Engineer: The target is a Retrotransposon gag domain-containing protein from unclassified Candidatus Bathyarchaeota, and the binder is a small helical protein.

Target sequence: MWKARTMPKTGEEVKRFFDCLLERRFSEAERLLENIRRGRLGGEEFKAGYLKALEGMLLSSRSGDERDFLNRASLTPQNLKRYGREFRRIMKMGVKPPFDQGFLSAWMDLISHRLGSQGSPKR

Starting binder sequence: MTKEEVEELVRKQAKKEGVTDEEIIKKVAKSVYNFAKKNGLDINDKDIQFMLVTRAKGKLQYLINLQ

Here is the predicted structure of the unmutated complex.
């Protein structure tokens, strides 16, 4: 008749999507993207922007382009922190259409995921 | 980065996707340029350029799907 509650799983599926991109497991990443598409993620325009960013990341990573943001050597922890500060500043400035908010949020989430994954779990 | 440089990025992406409609290409290029300008993005940074290309790809697909 209905589905079991899955709202917390959308955030988990996004994190797993990023993991699959980094591990180059593209078939699984594609399945996760479809699950995320069916889940709840802000308003419709925000969700559309967020999903377009994820789709773009997947398509670019899958093509094997060495300019892929995820595989570039310039993504040191120092650069990730700089990009995080820049995106947070950008999100605070001005009024943005919900689609743009979603698109930028996906990139911010990727950066945060990379920094969180590289952050020490313990000492 | 100039408007012309952004338009070239979008045109390259459009060719890869088989999009030849000049009105769509110009509309997407204008949208991407305005996005970068409005948000103060450093368009000389190659990582930002990559994000802009992924955005152009999304906008091209969006406009095609509206029709």
């Amino acid at each position: 008749m209905w589905k079991a509650r899955t709202m917390p799983k959308t955030g988990e599926e996004v994190k797993r999507f990023f993991d699959c991109l980094l591990e180059r497991r593209f078939s699984e990443a594609e399945r996760l993207l479809e699950n995320i598409r069916r889940g709840r993620l802000g308003g419709e325009e925000f969700k559309a922007g967020y999903l377009k960013a994820l789709e773009g990341m997947l398509l670019s990573s899958r093509s094997g382009d060495e300019r892929d943001f995820l595989n570039r050597a310039s993504l040191t922890p120092q650069n990730l922190k700089r990009y995080g500060r820049e995106f947070r500043r950008i999100m605070k400035m001005g009024v943005k259409p919900p689609f743009d908010q979603g698109f930028l949020s996906a990139w911010m989430d990727l950066i945060s995921h990379r920094l969180g994954s590289q952050g020490s779990p313990k000492r | 980065m100039t408007k012309e440089e952004v338009e070239e990025l979008v045109r390259k992406q459009a060719k890869k996707e088989g999009v030849t409609d000049e009105e769509i290409i110009k509309k997407v290029a204008k949208s991407v340029y305005n996005f970068a300008k409005k948000n103060g993005l450093d368009i000389n940074d190659k990582d930002i350029q990559f994000m802009l290309v992924t955005r152009a790809k999304g906008k091209l697909q969006y406009l095609i799907n509206l029709q």

Analyst: All structures and binding outcomes discussed here are computed, not measured, and none should be taken as an experimental result.

Engineer: Take Y62E first. Tyr62 sits in the binder's helix 3 without a lasting contact to the target. What does glutamate do there?

Analyst: The mutation is predicted to be advantageous, so Glu62 joins the working design. The contacts don't explain the gain, since glutamate has no lasting partner in this model either.

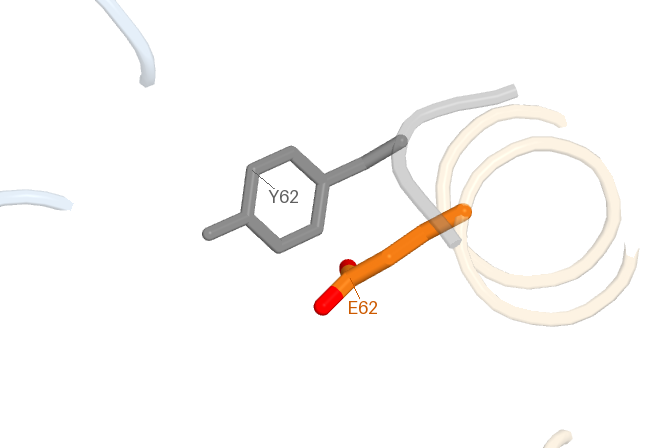
Y62E in close-up, with the old side chain gray and the new one orange; no target residue is close enough to be drawn. In every panel, a dashed line is a polar contact in that particular model; the discussion ignores those that don't recur across predictions.

Engineer: Next come K12E in helix 1, K38R in helix 2 and R55L in helix 3, made together.

Analyst: Together they are predicted to be advantageous, and all three are kept. Arg38 preserves the salt bridge that Lys38 makes with the target's Asp100. Leu55 gives up Arg55's salt bridge to that same aspartate but stays against Phe103, where a nonpolar side chain plausibly suits the aromatic ring. Residue 12 touches nothing lasting before or after, while the binder's Asn39 gains a hydrogen bond to Asp100. The credit can't be divided among the three.

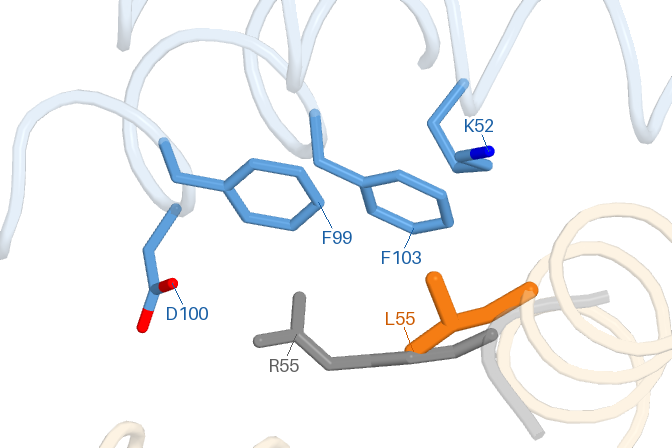
R55L beside the target's Lys52, Phe99, Asp100 and Phe103.

Engineer: How does the L9H and E62L mutant fare? In the working design, Leu9 lightly brushes the target's Arg67, and Glu62 now forms a salt bridge with Lys52.

Analyst: It is predicted to be damaging, and the working design stands. His9 loses the brush with Arg67, and Leu62 keeps only a slight contact with Lys52. Leucine has no charge to pair with that lysine, which may be part of the cost.

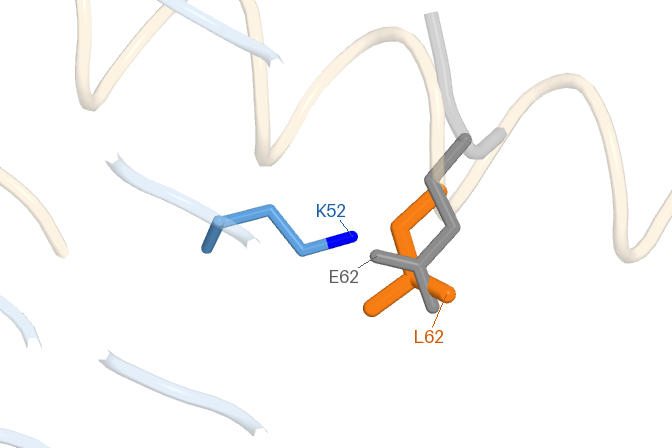
E62L beside the target's Lys52.

Engineer: Now K16R in helix 1, R38Y in helix 2 and G58Q in helix 3.

Analyst: This mutant is predicted to be badly damaging and is dropped, although some contacts improve. Arg16 forms a salt bridge with the target's Asp65, and Gln58 lies against Lys52 and hydrogen-bonds to Glu55. Tyr38, however, trades the Asp100 salt bridge for a hydrogen bond to the backbone of Val95 and contact with Pro97. The binder's Phe50 also leaves Arg67. Losing the positive charge opposite Asp100 is a likely contributor, though not an isolated one.

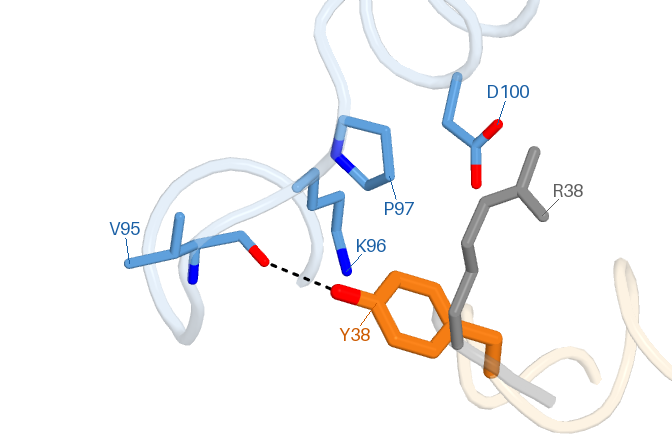
R38Y beside the target's Val95, Lys96, Pro97 and Asp100.

Engineer: What about T54M with Q61F, both in helix 3? Thr54 rests against the target's Gly56 and Trp107; Gln61 has no lasting contact.

Analyst: The pair is predicted to be damaging, so neither mutation is carried forward. Met54 keeps both neighbors and adds Met57, while Phe61 reaches Leu59. The contacts don't explain the loss: more nonpolar contact does not bring a better prediction here.

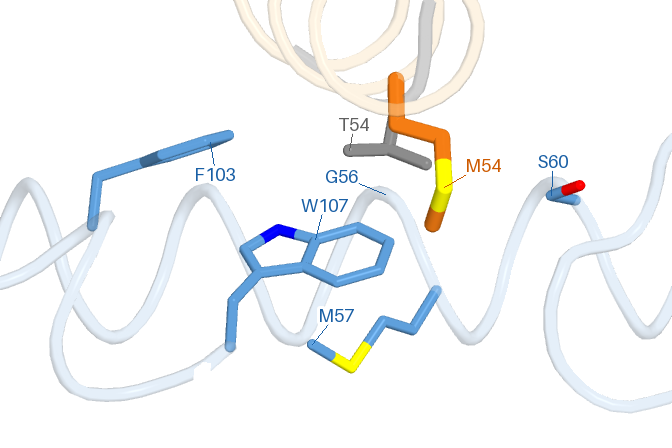
T54M beside the target's Gly56, Met57, Ser60, Phe103 and Trp107.

Engineer: R38K keeps a positive charge in helix 2. It comes with I48V in the loop before helix 3, where Ile48 lies against Phe87.

Analyst: That mutant is also predicted to be damaging, and the working design is unchanged. Lys38 still pairs with Asp100, but Val48 loses Phe87. Valine's smaller side chain may contribute, though the two mutations are not separated.

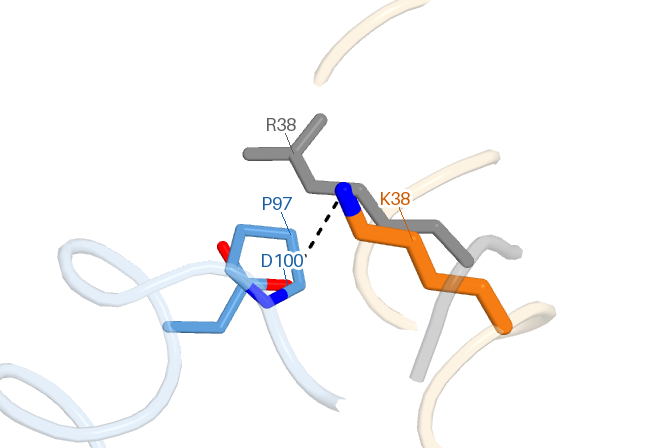
R38K beside the target's Pro97 and Asp100.

Engineer: Then E12R and Q61K. Neither original residue has a lasting target contact.

Analyst: Both enter the working design, because the pair is predicted to be advantageous. Lys61 forms a salt bridge with the target's Glu55, a sensible match of opposite charges. Arg12 finds no partner, so the contacts point toward residue 61 without proving its share.

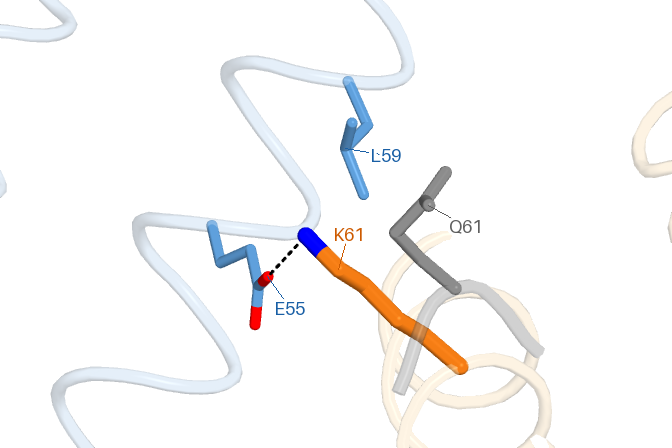
Q61K beside the target's Glu55 and Leu59.

Engineer: What happens with R38E, Q49V and K57T? Lys57, in helix 3, lies along the target's Leu59 and Ser60.

Analyst: The prediction is strongly damaging, and all three are rejected. Glu38 has no lasting contact; its negative charge cannot form a salt bridge with Asp100. Thr57 loses Leu59 and Ser60, while residue 49 is without a lasting contact either way. The binder's whole pose shifts, and Leu41 picks up Ile90, so no single mutation can be blamed.

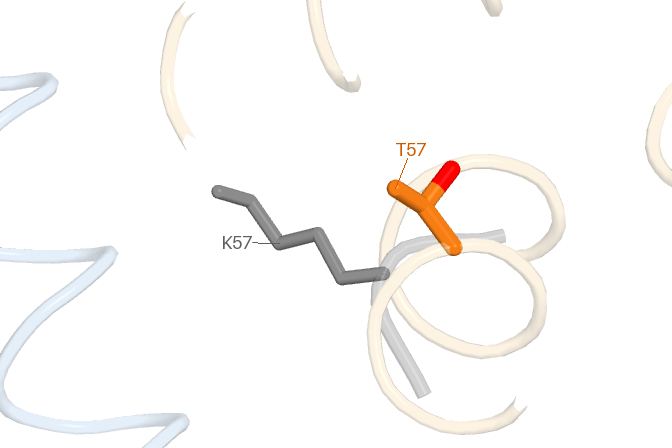
K57T with the old binder laid onto the new pose; no target residue is close enough to be drawn.

Engineer: R38E appears again, this time with K46R. Lys46 is a loop residue just grazing the target's Phe69.

Analyst: Again the outcome is predicted to be severely damaging, and the working design stays put. Glu38 merely grazes Met93, and Arg46 sits near Arg72, a like charge. The pose shifts too: the binder's Phe35 loses Phe103, Asn39 loses its hydrogen bond to Asp100, and Thr54 exchanges Trp107 for Phe103. Like-charge repulsion at either mutated site could contribute.

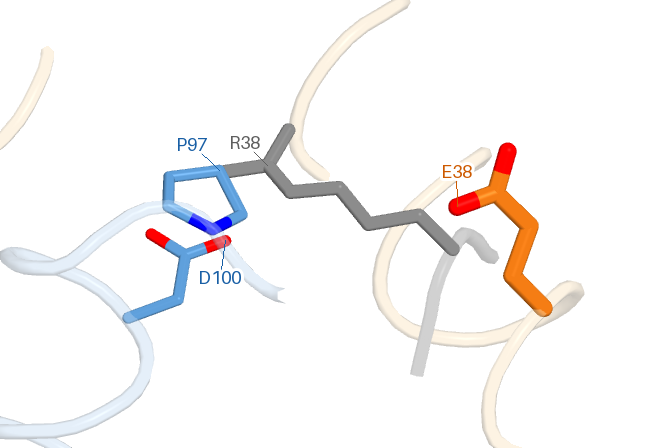
R38E beside the target's Pro97 and Asp100.

Engineer: Consider K46E and I48L in the loop, plus K57Y in helix 3.

Analyst: This mutant is predicted to be advantageous, and all three mutations are carried forward. Tyr57 keeps Leu59 and Ser60, then adds contact with and hydrogen bonds to Ser63 and Asp65. An aromatic ring with a polar hydroxyl plausibly suits that mixed surface. Glu46 makes a hydrogen bond to Arg72 through its backbone, and Leu48 moves from Phe87 to Tyr83 and Glu86. Nearby, the binder's Asp47 gains a salt bridge with Arg82, although Asp45 loses its hydrogen bond to Tyr83. The gain belongs to the set.

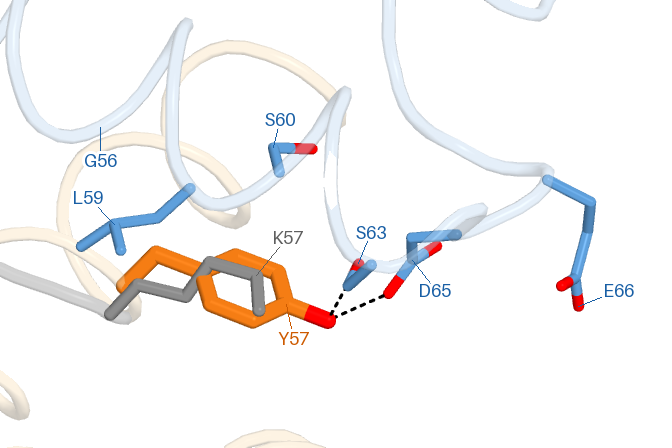
K57Y beside the target's Gly56, Leu59, Ser60, Ser63, Asp65 and Glu66.

Engineer: R12E reverses the charge at residue 12, where Arg12 now sits near the target's Arg67. L55M accompanies it; Leu55 touches Phe99 and Phe103.

Analyst: The two are predicted to be advantageous together, and both are kept. Glu12 turns a like-charge approach into a salt bridge with Arg67, which may help. Met55 holds the same two phenylalanines, so this site remains nonpolar. The binder's Glu17 also gains Leu59, while Met51 loses Phe103.

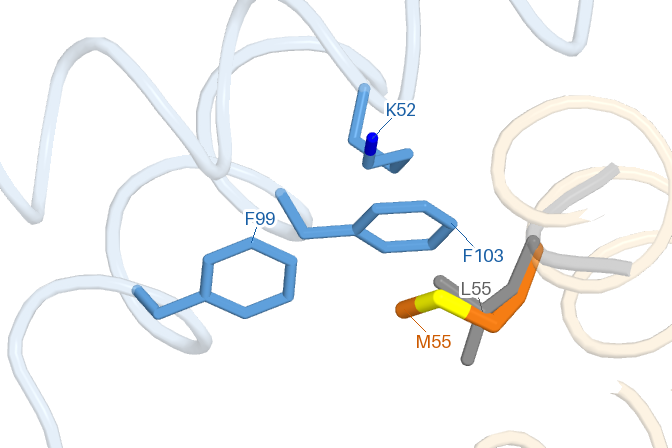
L55M beside the target's Lys52, Phe99 and Phe103.

Engineer: E17D, D47E and F50Y look like modest swaps. Are they?

Analyst: Not by the prediction, which is heavily damaging; none is retained. Asp17 loses Leu59. Glu47 keeps Arg82 and Tyr83 but drops the backbone hydrogen bonds that Asp47 makes to Arg72 and Tyr83. Tyr50 leaves Tyr83, Phe87 and Trp107 for Arg67, Asp68 and Arg72, retaining Phe69. The added hydroxyl may disfavor the aromatic pocket, but three mutations share the result.

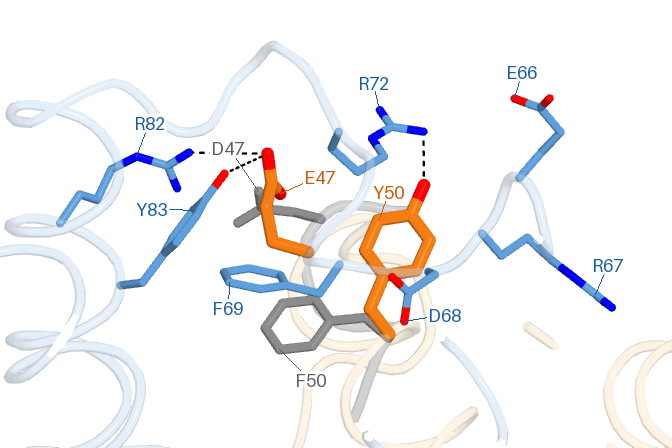
F50Y and D47E beside the target's Glu66, Arg67, Asp68, Phe69, Arg72, Arg82 and Tyr83.

Engineer: And M55D with E62Y, both in helix 3?

Analyst: The mutant is predicted to be very damaging and is discarded. Asp55 keeps Phe103 but loses Phe99, and Tyr62 gives up the Lys52 salt bridge for a slight touch. A charged side chain against phenylalanines is a plausible problem, though the lost salt bridge may matter as well.

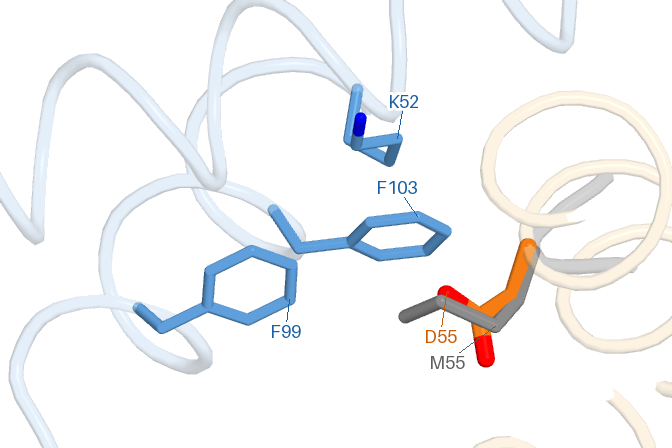
M55D beside the target's Lys52, Phe99 and Phe103.

Engineer: F35T changes a helix 2 residue resting on Asp100 and Phe103. T54V changes one surrounded by Ala53, Gly56, Met57, Phe103 and Trp107.

Analyst: This pair is predicted to be profoundly damaging, so the working design holds. The model cannot place the mutant with confidence, which leaves no new contacts to interpret. Loss of Phe35's large aromatic side chain may contribute, but the effect of T54V is not isolated.

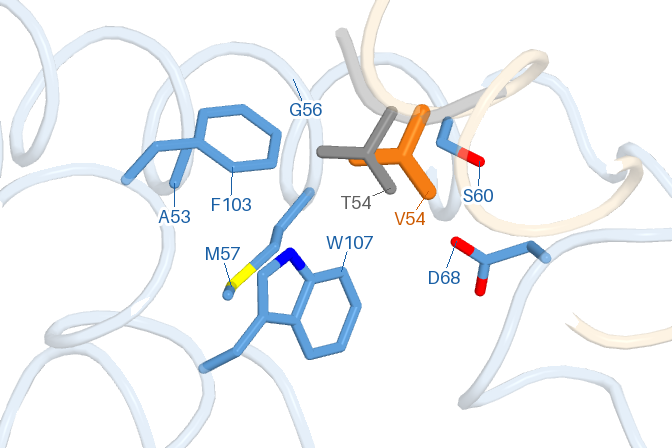
T54V, laid onto the earlier design's pose, beside the target's Ala53, Gly56, Met57, Ser60, Asp68, Phe103 and Trp107.

Engineer: Does L9V with K61E change much? Lys61 now pairs with the target's Glu30 and touches Leu59.

Analyst: The mutant is predicted to be tolerated, with essentially no change, and the working design remains as it was. Val9 has a weaker hold on Arg67. Glu61 keeps Leu59 but loses the salt bridge, as expected from its negative charge. That lost pairing produces no clear overall penalty in this combination.

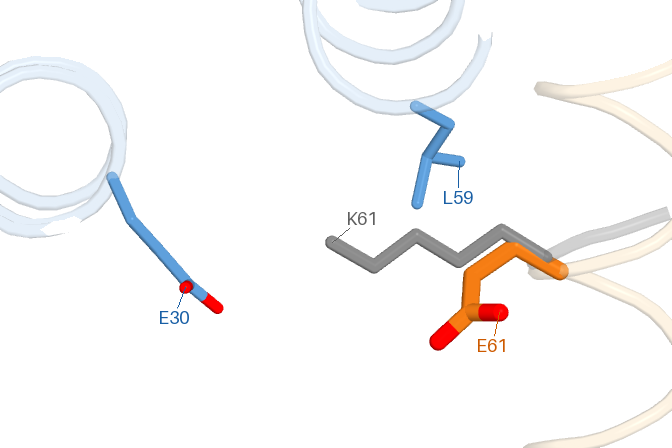
K61E beside the target's Glu30 and Leu59.

Engineer: Next, M51Y and G58D in helix 3. Met51 touches the target's Phe87.

Analyst: They are predicted to be gravely damaging and are not adopted. Tyr51 swaps Phe87 for Ile90, Leu104 and Trp107. Asp58 forms a salt bridge with Lys52 but comes close to Glu55, a like charge. The binder's Lys16 loses Asp65, Glu17 loses Leu59 and Asn39 loses Ile90. Tyrosine's greater bulk may disturb the fit, despite its new contacts.

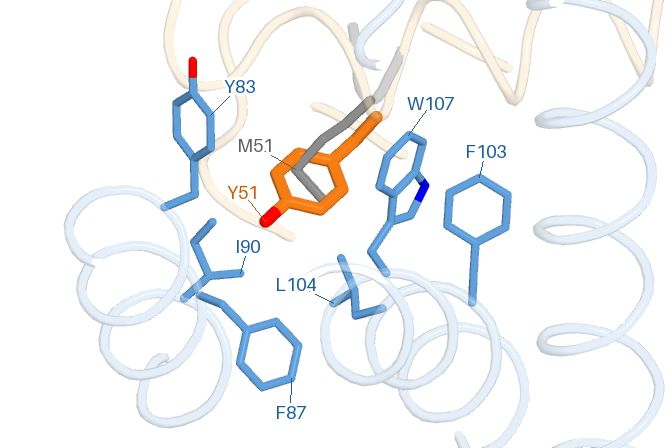
M51Y beside the target's Tyr83, Phe87, Ile90, Phe103, Leu104 and Trp107.

Engineer: How about L41S and D47N, both in loops?

Analyst: Predicted to be damaging, this mutant leaves the working design in place. Ser41 loses a light touch on Ile90. Asn47 still meets Tyr83 and adds Phe87, but loses Arg82 and its hydrogen bonds to Arg72 and Tyr83. Removing aspartate's charge fits the loss of the Arg82 salt bridge, and probably carries a cost.

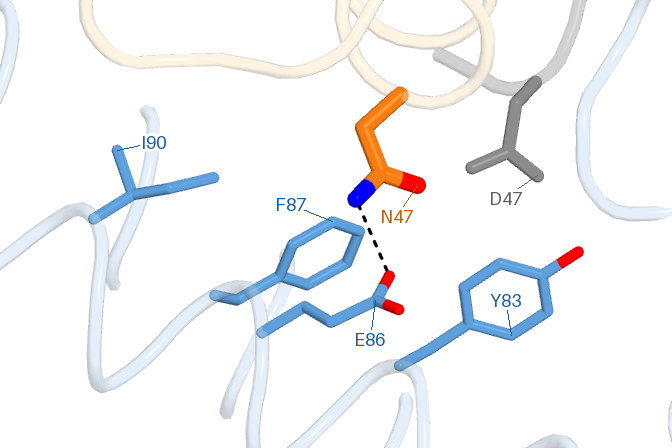
D47N, with the old binder laid onto the new pose, beside the target's Tyr83, Glu86, Phe87 and Ile90.

Engineer: Then Q13I in helix 1 and N39A in helix 2.

Analyst: The combination is predicted to be damaging and goes no further. Ala39 only skims Ile90 and Lys96, losing Asn39's hydrogen bonds to Lys96 and Asp100. Alanine's side chain cannot make them, a likely contributor. Ile13 keeps a faint contact with Asp65 but not Arg67.

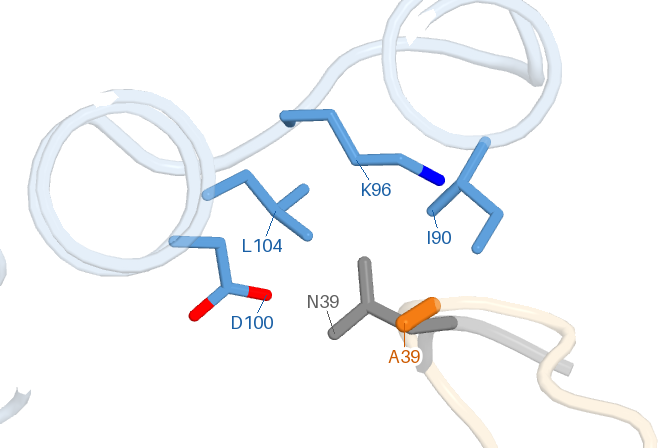
N39A beside the target's Ile90, Lys96, Asp100 and Leu104.

Engineer: Finally for helix 1, Q13S and E17Q?

Analyst: Both are predicted to be tolerated, with about the same result, so the working design is kept. Ser13 gains a hydrogen bond to Arg67, while Gln17 has less contact with Leu59. The binder's Lys16 loses Asp65 and Asp47 loses its side-chain hydrogen bond to Tyr83. Gains and losses may roughly offset each other.

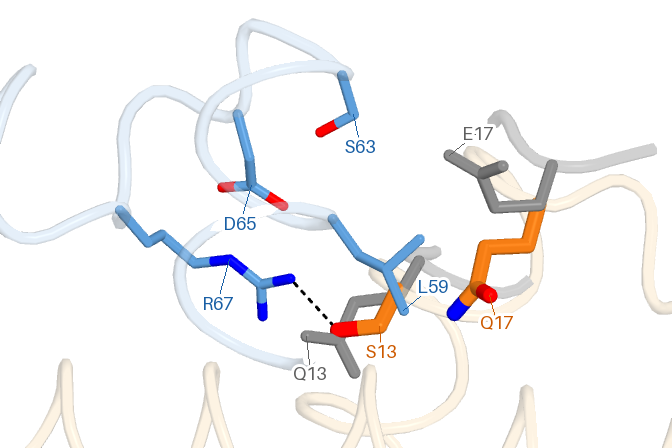
Q13S and E17Q beside the target's Leu59, Ser63, Asp65 and Arg67.

Engineer: Which design stands at the end?

Analyst: The best is the one carried forward since R12E and L55M, predicted to bind far better than the start.

Final binder sequence: MTKEEVEELVREQAKKEGVTDEEIIKKVAKSVYNFAKRNGLDINDEDLQFMLVTMAYGKLKELINLQ

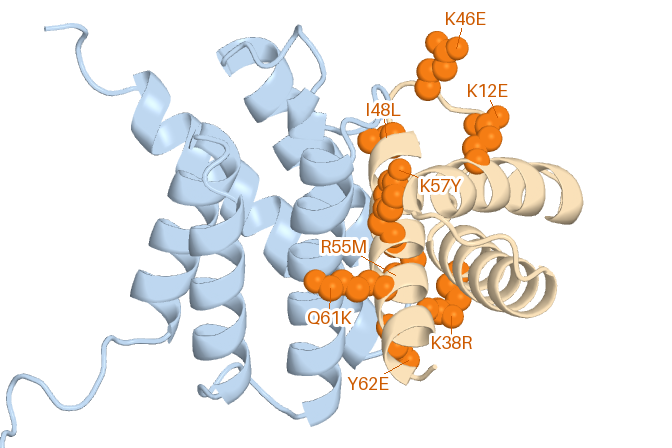
The whole final complex, with the target pale blue, the binder pale orange and the side chains that differ from the start as orange spheres.

Engineer: What does this target want from a binder?

Analyst: The predictions favor a nonpolar and aromatic core flanked by matched charges. Phe35, Phe50, Met51 and Met55 meet the target's aromatic-rich surface; keep 55 nonpolar, and be wary of F50Y and M51Y, whose mutants both fail. Thr54 is best left alone, since neither methionine nor valine appears in a successful mutant.

Around that core, Arg38 suits Asp100: tyrosine and glutamate accompany large losses, while lysine keeps the salt bridge but sits in a losing pair. Asn39 supplies hydrogen bonds, and Asp47 combines charge with backbone contacts that glutamate and asparagine don't preserve. Tyr57 favors a large side chain with a polar end. Glu62 suits Lys52, as leucine and tyrosine both lose that salt bridge.

The edge is less certain. Glu12 pairs with Arg67, yet arginine also appears in an advantageous mutant there, and Lys61's charge can be reversed with little predicted change. Avoid negative charge facing Asp100, and don't judge a mutation by added contacts alone. Most of these mutations were combined, so their separate effects remain open.